# Designing a Minibinder for a SprT-like Protein

A lone tryptophan sits among the arginine-rich loops that form most of this binding site. The target is a SprT-like domain-containing protein from the Terrabacteria group, and the binder is a helical miniprotein of 63 residues. All structures and outcomes here are computed predictions, with no measured affinities behind them.

Target sequence: MPLAADQPELDRLLRRYLGRLSLPSDRLRVTTDRAVFAGWVGRRVDAAIGGAYAYLRGTDDHAILINLERIDLARENALEVVVAEELLHMRDRLDGDLRRHARHGHDRIAVRVAELTGATLDEIRAALLPPVRRRLRYLYQCPTCGVQVPRRVRGTWSCGRCAKRFDPHHVLRLVEDRGPAPVRGRGRPTSAL

Starting binder: MLSEEDRELARERARILVKGGFDPDDLPDAVWDSQDNKILSEDLFFEVYEVMSEEMRRLGVDV

Backbone model:
């Protein structure tokens, strides 16, 4: 059975690195949906992360989020780097349980990802640093100075050109909404309901 | 590193967004959008994100 049936490239990368790391898949759950992962771990998951790993004590399952919303898929190796990092966390969990050694692995995770994937440290840093920006869906305009200000988030904004601090006399007016982004493939086509 | 003035500006923006009906899933992009006439570096993104997150949690928003 595929681990990510609606995401063929992700499924291929998962199987590659499960094999390279000698990891079992029989208790592994993978999702690309942050809300689904939050449900599994029983708490909210930070919207900014590109990937996450958790061990689920109640079921003895391993859970991985590959947050496609925040990974720049146009960047070479970005998806691969995120997959490799999360599976390394799984490997470390299994090794700690098996060997009873207290090892965090924090100092070497990027080097281990580089050795495992062949990516450079710069490519890894670029893949794991600030989340990819959503597109600029909204266009606002200052009614005083006329400047147009594109935004990703609908909200109450004031004109930074007219005043440094929020100023209710210079609240920006929404002048265009380009609508929602085109739908990307998701890993959970019908299970969300 | 953000100055205390810039930290308070970030808190103010968080409060105004919450007052207008904020979706917690939008926070990373609200941080990107909060750059008025500034280039937001990678290091500053996470500092602003943490300041805005803390203020929103203080206001009862689950971020």
């Amino acid at each position: 059975m595929p681990l990510a049936a609606d995401q063929p490239e992700l499924d291929r990368l998962l199987r590659r690195y499960l094999g390279r790391l000698s990891l079992p898949s029989d208790r592994l759950r993978v999702t690309t949906d942050r809300a689904v992962f939050a449900g599994w771990v029983g708490r909210r998951v930070d919207a900014a992360i590109g990937g996450a790993y958790a061990y689920l004590r109640g079921t003895d399952d391993h859970a991985i989020l590959i947050n496609l919303e925040r990974i720049d898929l146009a960047r070479e190796n970005a998806l691969e780097v995120v997959v490799a990092e999360e599976l390394l966390h799984m490997r470390d969990r299994l090794d700690g349980d098996l060997r009873r050694h207290a090892r965090h692995g924090h100092d070497r995770i990027a080097v281990r990802v580089a050795e495992l994937t062949g990516a450079t440290l710069d490519e890894i840093r670029a893949a794991l640093l600030p989340p990819v920006r959503r597109r600029l869906r909204y266009l606002y305009q200052c009614p005083t100075c006329g400047v147009q200000v594109p935004r990703r988030v609908r909200g109450t904004w004031s004109c930074g050109r007219c005043a440094k601090r929020f100023d209710p006399h210079h609240v920006l007016r929404l002048v265009e909404d380009r609508g929602p982004a085109p739908v990307r493939g998701r890993g959970r086509p019908t299970s969300a309901l | 590193m953000l100055s205390e003035e810039d930290r308070e500006l970030a808190r103010e923006r968080a409060r105004i967004l919450v007052k207008g009906g904020f979706d917690p899933d939008d926070l990373p992009d609200a941080v990107w959008d909060s750059q008025d006439n500034k280039i937001l570096s990678e290091d500053l993104f996470f500092e602003v994100y943490e300041v805005m997150s803390e203020e929103m949690r203080r206001l009862g928003v689950d971020v």

Each candidate adds mutations to the best design so far, initially the starting binder, and is compared with it.

## 1. Binder positions 28, 36 and 63

Problem: Identify the predicted impact of P28->A + D36->S + V63->L on binding strength.

Solution: Predicted binding falls sharply, and no reliable complex emerges. Before mutation, P28 in helix 2 rests against target A47, A48 and R70, D36 forms a salt bridge with target R151, and terminal V63 hydrogen-bonds through its backbone to target R44. Losing the proline ring or the negative charge may be responsible.

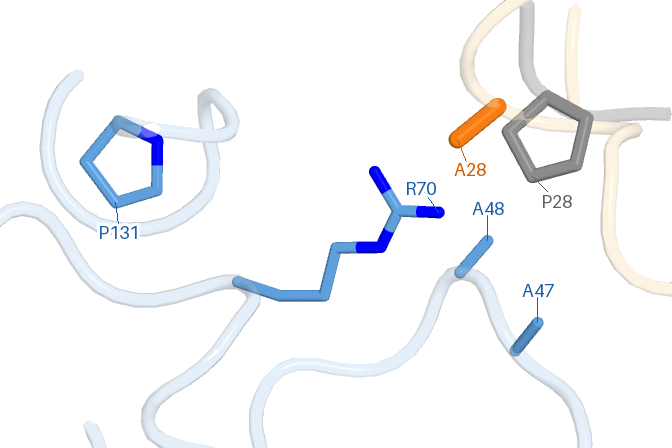
P28->A near target A47, A48, R70 and P131, with the old side chain gray, the new one orange and target residues blue. Only one of the repeated predictions is pictured each time, with dashes for its possible hydrogen bonds; the description keeps to bonds found in a majority of the models.

## 2. Binder positions 30 and 42

Problem: Is it true that A30->G + E42->R would leave predicted binding unaffected?

Solution: No, predicted binding drops steeply, leaving no dependable pose. A30 in helix 2 only grazes target V153 and W157, as E42 in helix 3 does target R125 and P130, so lost contacts explain little. Glycine may loosen the helix, and arginine may be repelled by the positive site.

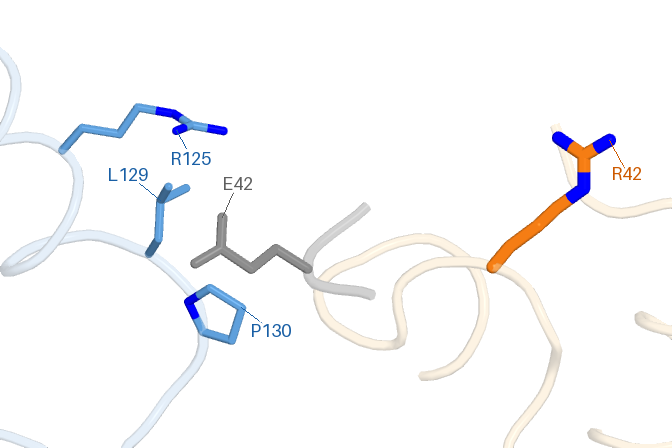
E42->R, overlaid on the earlier pose, near target R125, L129 and P130.

## 3. Binder positions 5, 17 and 22

Problem: Is the target expected to be bound less tightly after E5->Y + L17->V + F22->I?

Solution: Yes, far less tightly in the prediction, with no convincing placement. In helix 1, E5 pairs with target K164 and L17 leans on target W157, while loop residue F22 brushes target V153. Tyrosine cannot keep the salt bridge, and the shorter valine may fall short of the tryptophan.

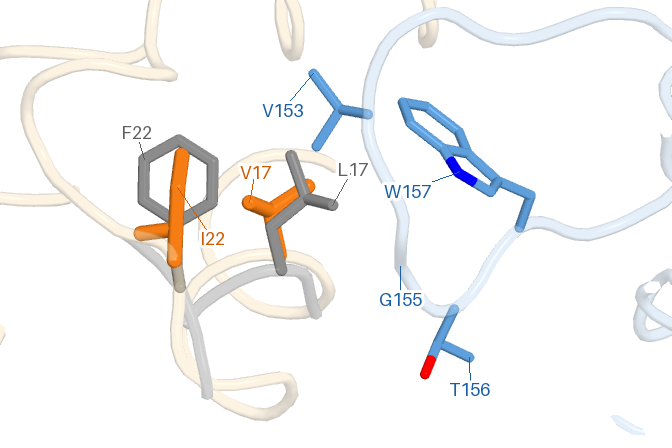
L17->V and F22->I, overlaid on the earlier pose, near target V153, T156 and W157.

## 4. Binder positions 24 and 42

Problem: What is the predicted impact of P24->E + E42->W on binding strength?

Solution: Computed binding weakens greatly, and the complex becomes uncertain. P24, at the start of helix 2, makes a backbone hydrogen bond to target R44, and its rigidity may hold that geometry. Tryptophan at the peripheral position 42 also replaces a negative charge with bulk. Either could matter.

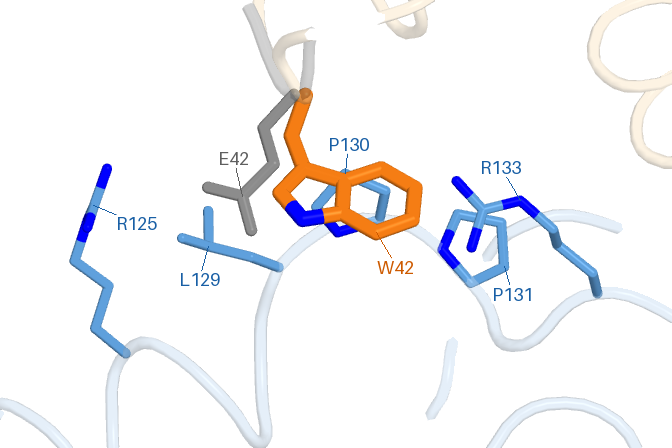
E42->W, overlaid on the earlier pose, near target R125, P130 and R133.

## 5. Binder positions 22 and 30

Problem: Would F22->I + A30->G leave modelled binding unchanged?

Solution: No, modelled binding is much weaker and has no settled pose. Both original residues merely skim target V153, with A30 also near W157, so the contacts do not explain the loss. The binder's own fold may suffer.

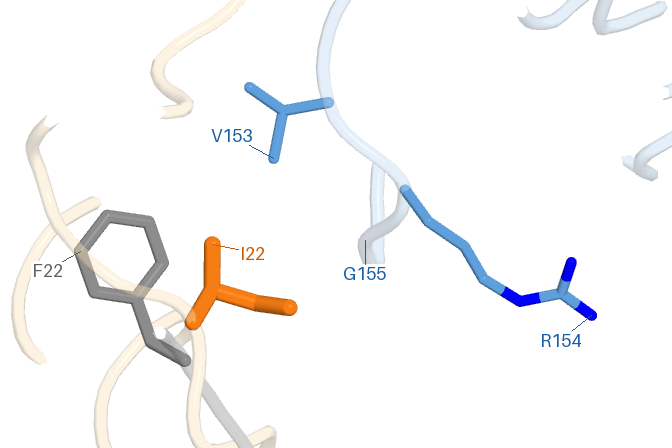
F22->I, overlaid on the earlier pose, near target V153, R154 and G155.

## 6. Binder positions 9, 22 and 42

Problem: Will predicted binding be looser after L9->I + F22->W + E42->D?

Solution: No, it is predicted to be about equally tight. In helix 1, I9 keeps leucine's contact with target R165 and adds K164, while W22 and D42 make no lasting target contact. Elsewhere, gains and losses appear to balance: binder F46 reaches target L128, for example, while binder D25 loses its salt bridge to target R34.

Keeping position 22 aromatic and position 42 acidic may explain the tolerance. The starting binder remains the best design so far.

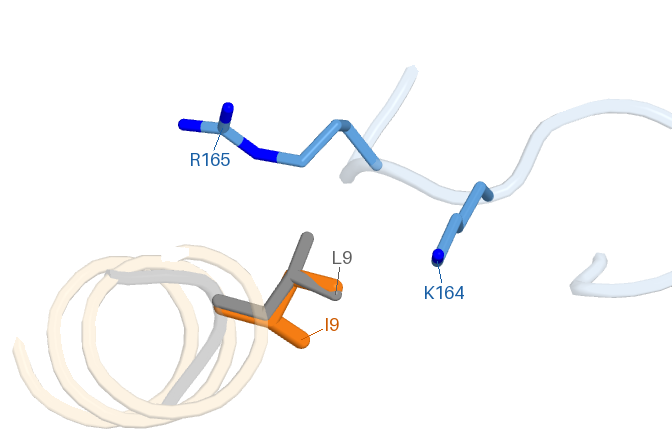
L9->I beside target K164 and R165, with the old binder overlaid on the new pose.

## 7. Binder positions 17 and 25

Problem: Identify the expected effect of L17->V + D25->N on binding strength.

Solution: Expected binding decreases heavily, with no credible complex. D25 in helix 2 forms salt bridges with target R34 and R44 and a backbone hydrogen bond to R134. Asparagine has a similar shape but lacks the charge for salt bridges. L17->V may also contribute by weakening contact with target W157.

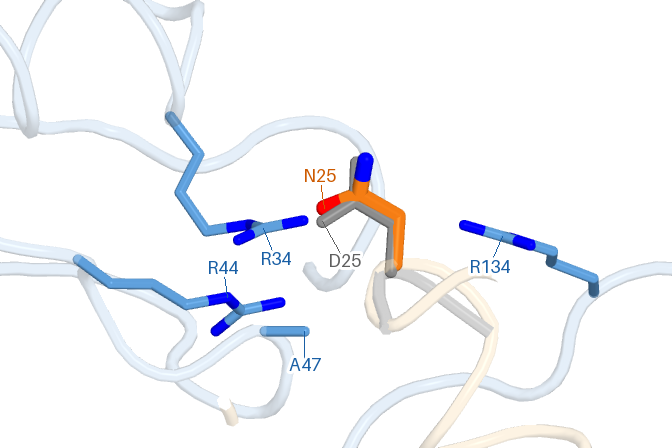
D25->N, overlaid on the earlier pose, near target R34, R44 and R134.

## 8. Binder positions 29 and 46

Problem: Is it true that predicted binding would be unaffected by D29->N + F46->N?

Solution: No, predicted binding plunges, and the binder finds no clear position. D29 in helix 2 pairs with target R70 and R134, hydrogen-bonds to the R134 backbone and lies against R152. F46 in helix 3 covers target P130. Removing both a charge and a hydrophobic ring plausibly undermines separate anchors.

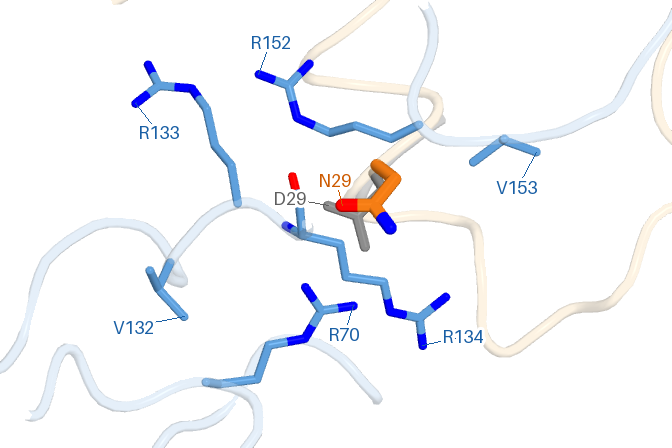
D29->N, overlaid on the earlier pose, near target R70, R134 and R152.

## 9. Binder positions 9, 32 and 38

Problem: Is the target predicted to be bound less tightly after L9->I + W32->Y + K38->M?

Solution: No, it is predicted to be bound more tightly. In helix 2, Y32 preserves tryptophan's packing against target P130, R133 and R152 and its hydrogen bond to the P131 backbone. I9 again adds target K164, and position 38 has no stable target contact before or after. Binder D6, N37 and E42 newly engage target K164, the S158 backbone and R133, respectively, while binder L17 leaves target W157.

Removing lysine's positive charge may suit this basic surface, but no mutation can be credited alone. All three carry forward into the new best design so far.

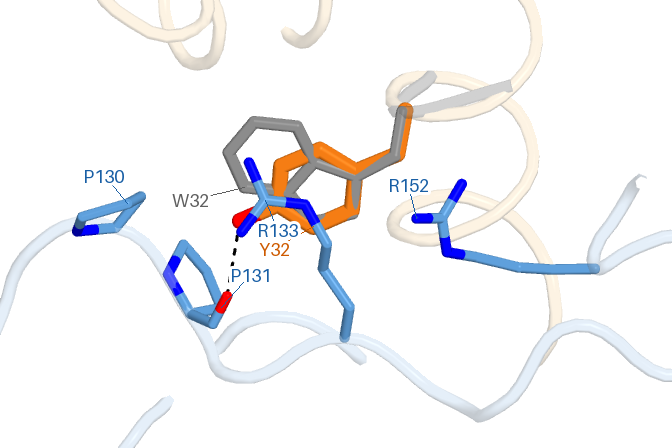
W32->Y among target P130, P131, R133 and R152.

## 10. Binder positions 8 and 33

Problem: How does E8->Q + D33->N affect computed binding strength?

Solution: Computed binding declines drastically, without a trustworthy pose. E8 in helix 1 hardly reaches target R165. D33 in helix 2 is far more engaged, forming a salt bridge with target R152, hydrogen-bonding to the R152 and V153 backbones and touching R151 and W157. Its neutralization is the likelier cause, though both mutations remove a charge.

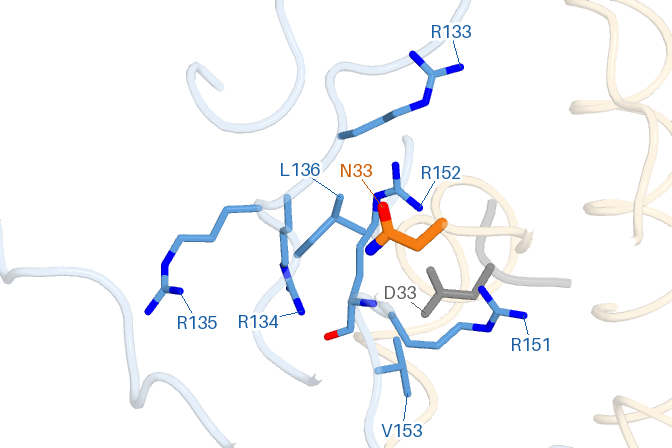
D33->N, overlaid on the earlier pose, near target R151, R152 and V153.

## 11. Binder positions 12, 24 and 30

Problem: Would predicted binding stay the same after E12->P + P24->F + A30->Q?

Solution: No, predicted binding is far weaker, and no firm arrangement emerges. E12 pairs with target R165 and both packs against F166 and hydrogen-bonds to its backbone. Proline cannot supply the polar contacts and may kink helix 1. P24 rests on target R44 and A30 lies near target V153 and W157, where larger side chains might not fit.

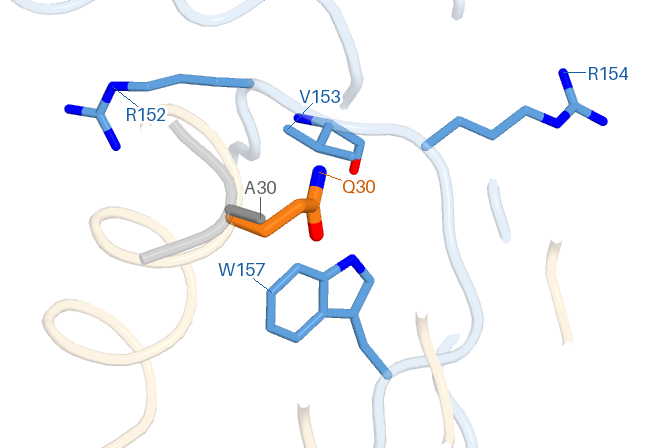
A30->Q, overlaid on the earlier pose, near target R152, V153 and W157.

## 12. Binder positions 9 and 13

Problem: Will the modelled complex be less tight after I9->K + R13->Y?

Solution: Yes, modelled binding is weaker. K9 still touches target K164 and gains a hydrogen bond to its backbone, but loses R165. Also in helix 1, Y13 keeps target W157 and adds F166, but gives up arginine's hydrogen bond to the T156 backbone. The binder's D6 salt bridge to target K164 and its E42 contact with target R133 disappear.

The new contacts apparently fail to repay these losses, and lysine may be unwelcome beside positive residues. Candidate 9 remains the best design so far.

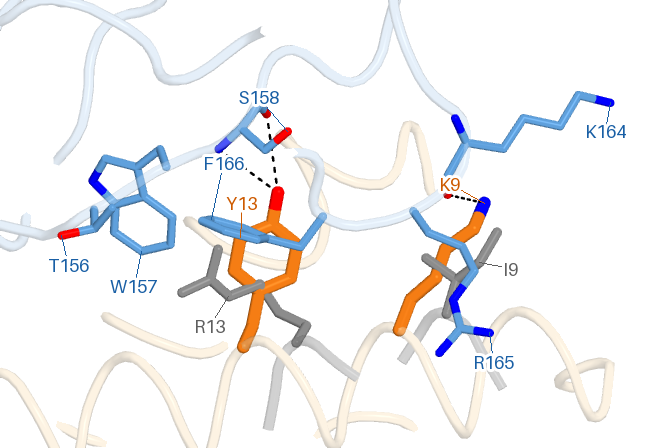
R13->Y and I9->K near target T156, W157, K164, R165 and F166.

## 13. Binder positions 13, 25 and 29

Problem: Identify the predicted impact of R13->L + D25->S + D29->V on binding.

Solution: Predicted binding decreases severely, with no reliable docking. Leucine cannot reproduce R13's side-chain hydrogen bonding near target T156. Serine and valine remove the charges that pair with target R34, R44, R70 and R134. As in candidates 7 and 8, losing these aspartates is a plausible cause.

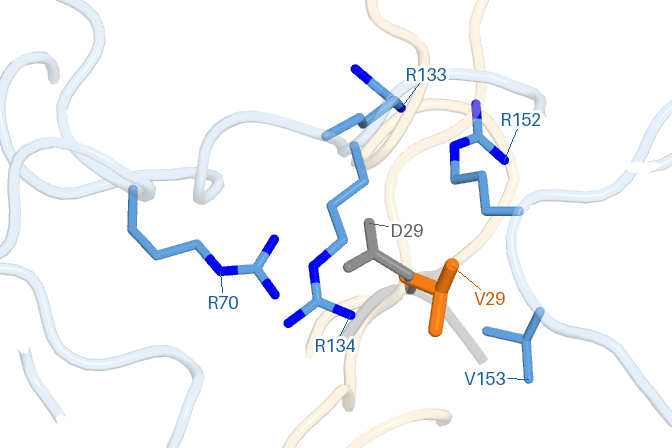
D29->V, overlaid on the earlier pose, near target R70, R134 and R152.

## 14. Binder positions 29, 32 and 46

Problem: Is it true that D29->N + Y32->R + F46->G would have no effect on expected binding?

Solution: No, expected binding drops greatly, and the pose is unresolved. Position 29 loses its charge, R32 brings a positive group toward target R133 and R152, and glycine removes the ring that now lies on target L129 and P131. Repulsion and lost packing may compound each other.

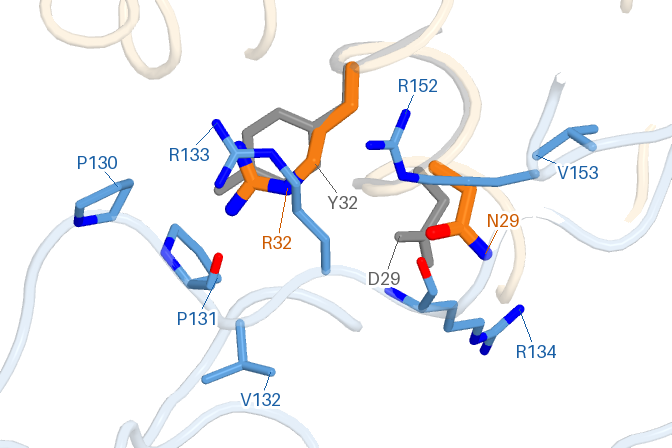
D29->N and Y32->R, overlaid on the earlier pose, near target P131, R133, R134 and R152.

## 15. Binder positions 34 and 46

Problem: Is the target predicted to be held less tightly after S34->Y + F46->Y?

Solution: No, it is predicted to be held more tightly. Where F46 touches target L129 and P131, Y46 packs against A48, L128, L129 and P130 and hydrogen-bonds to the A48 and L129 backbones. Y34 in helix 2, like serine, only grazes target W157. Binder P28 and M38 gain target P131 and K164, respectively, while binder E12 loses target F166 and binder I16 loses target T156.

The added hydroxyl at position 46 is the likelier source of the gain, although it is not tested alone. Both mutations are kept.

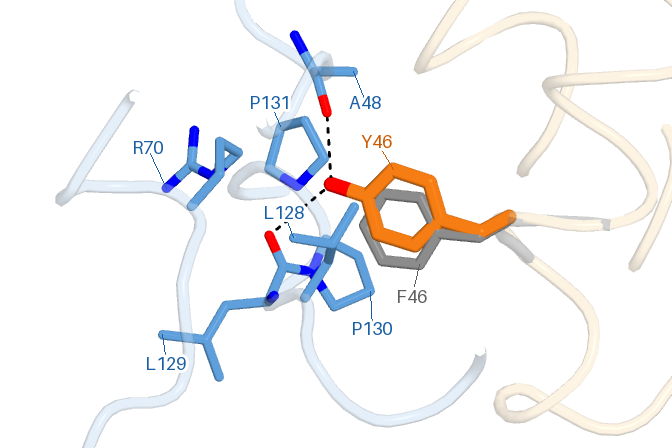
F46->Y near target A48, L128, L129 and P130, with the old binder overlaid on the new pose.

## What the predictions favor

Candidate 15 is the best design overall, carrying L9->I + W32->Y + S34->Y + K38->M + F46->Y. It is predicted to bind far better than the starting binder, with a confidently modelled interface.

Final binder: MLSEEDREIARERARILVKGGFDPDDLPDAVYDYQDNMILSEDLFYEVYEVMSEEMRRLGVDV

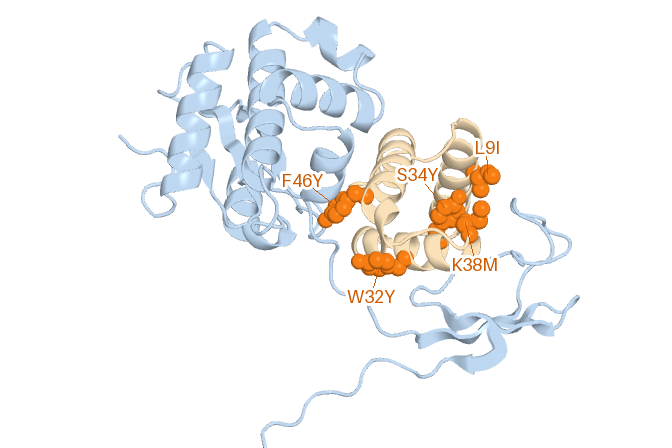
The final complex, with the target pale blue, the binder pale orange and side chains that differ from the start as orange spheres.

The predictions favor an acidic face on helix 2. In the final design, binder D25 pairs with target R44, D26 and D29 with R134, and D33 and D36 with R152. Aromatic binder residues Y32, F45 and Y46 cover the target's L128 to P131 stretch, where tyrosine offers both a ring and backbone hydrogen bonding.

On helix 1, the favored pattern is acidic D6 and E12 facing target K164 and R165, hydrophobic I9 between them, and R13 reaching the target's T156 backbone and W157. Away from the main contacts, the predictions support keeping binder position 22 aromatic, 24 proline, 30 alanine and 42 acidic.

Because every candidate combines mutations, individual effects remain inferences. The predictions nevertheless argue against neutralizing binder D25, D29 or D33, adding positive charge beside the target's basic residues, removing the ring at binder position 46, or putting glycine or proline in the middle of a helix.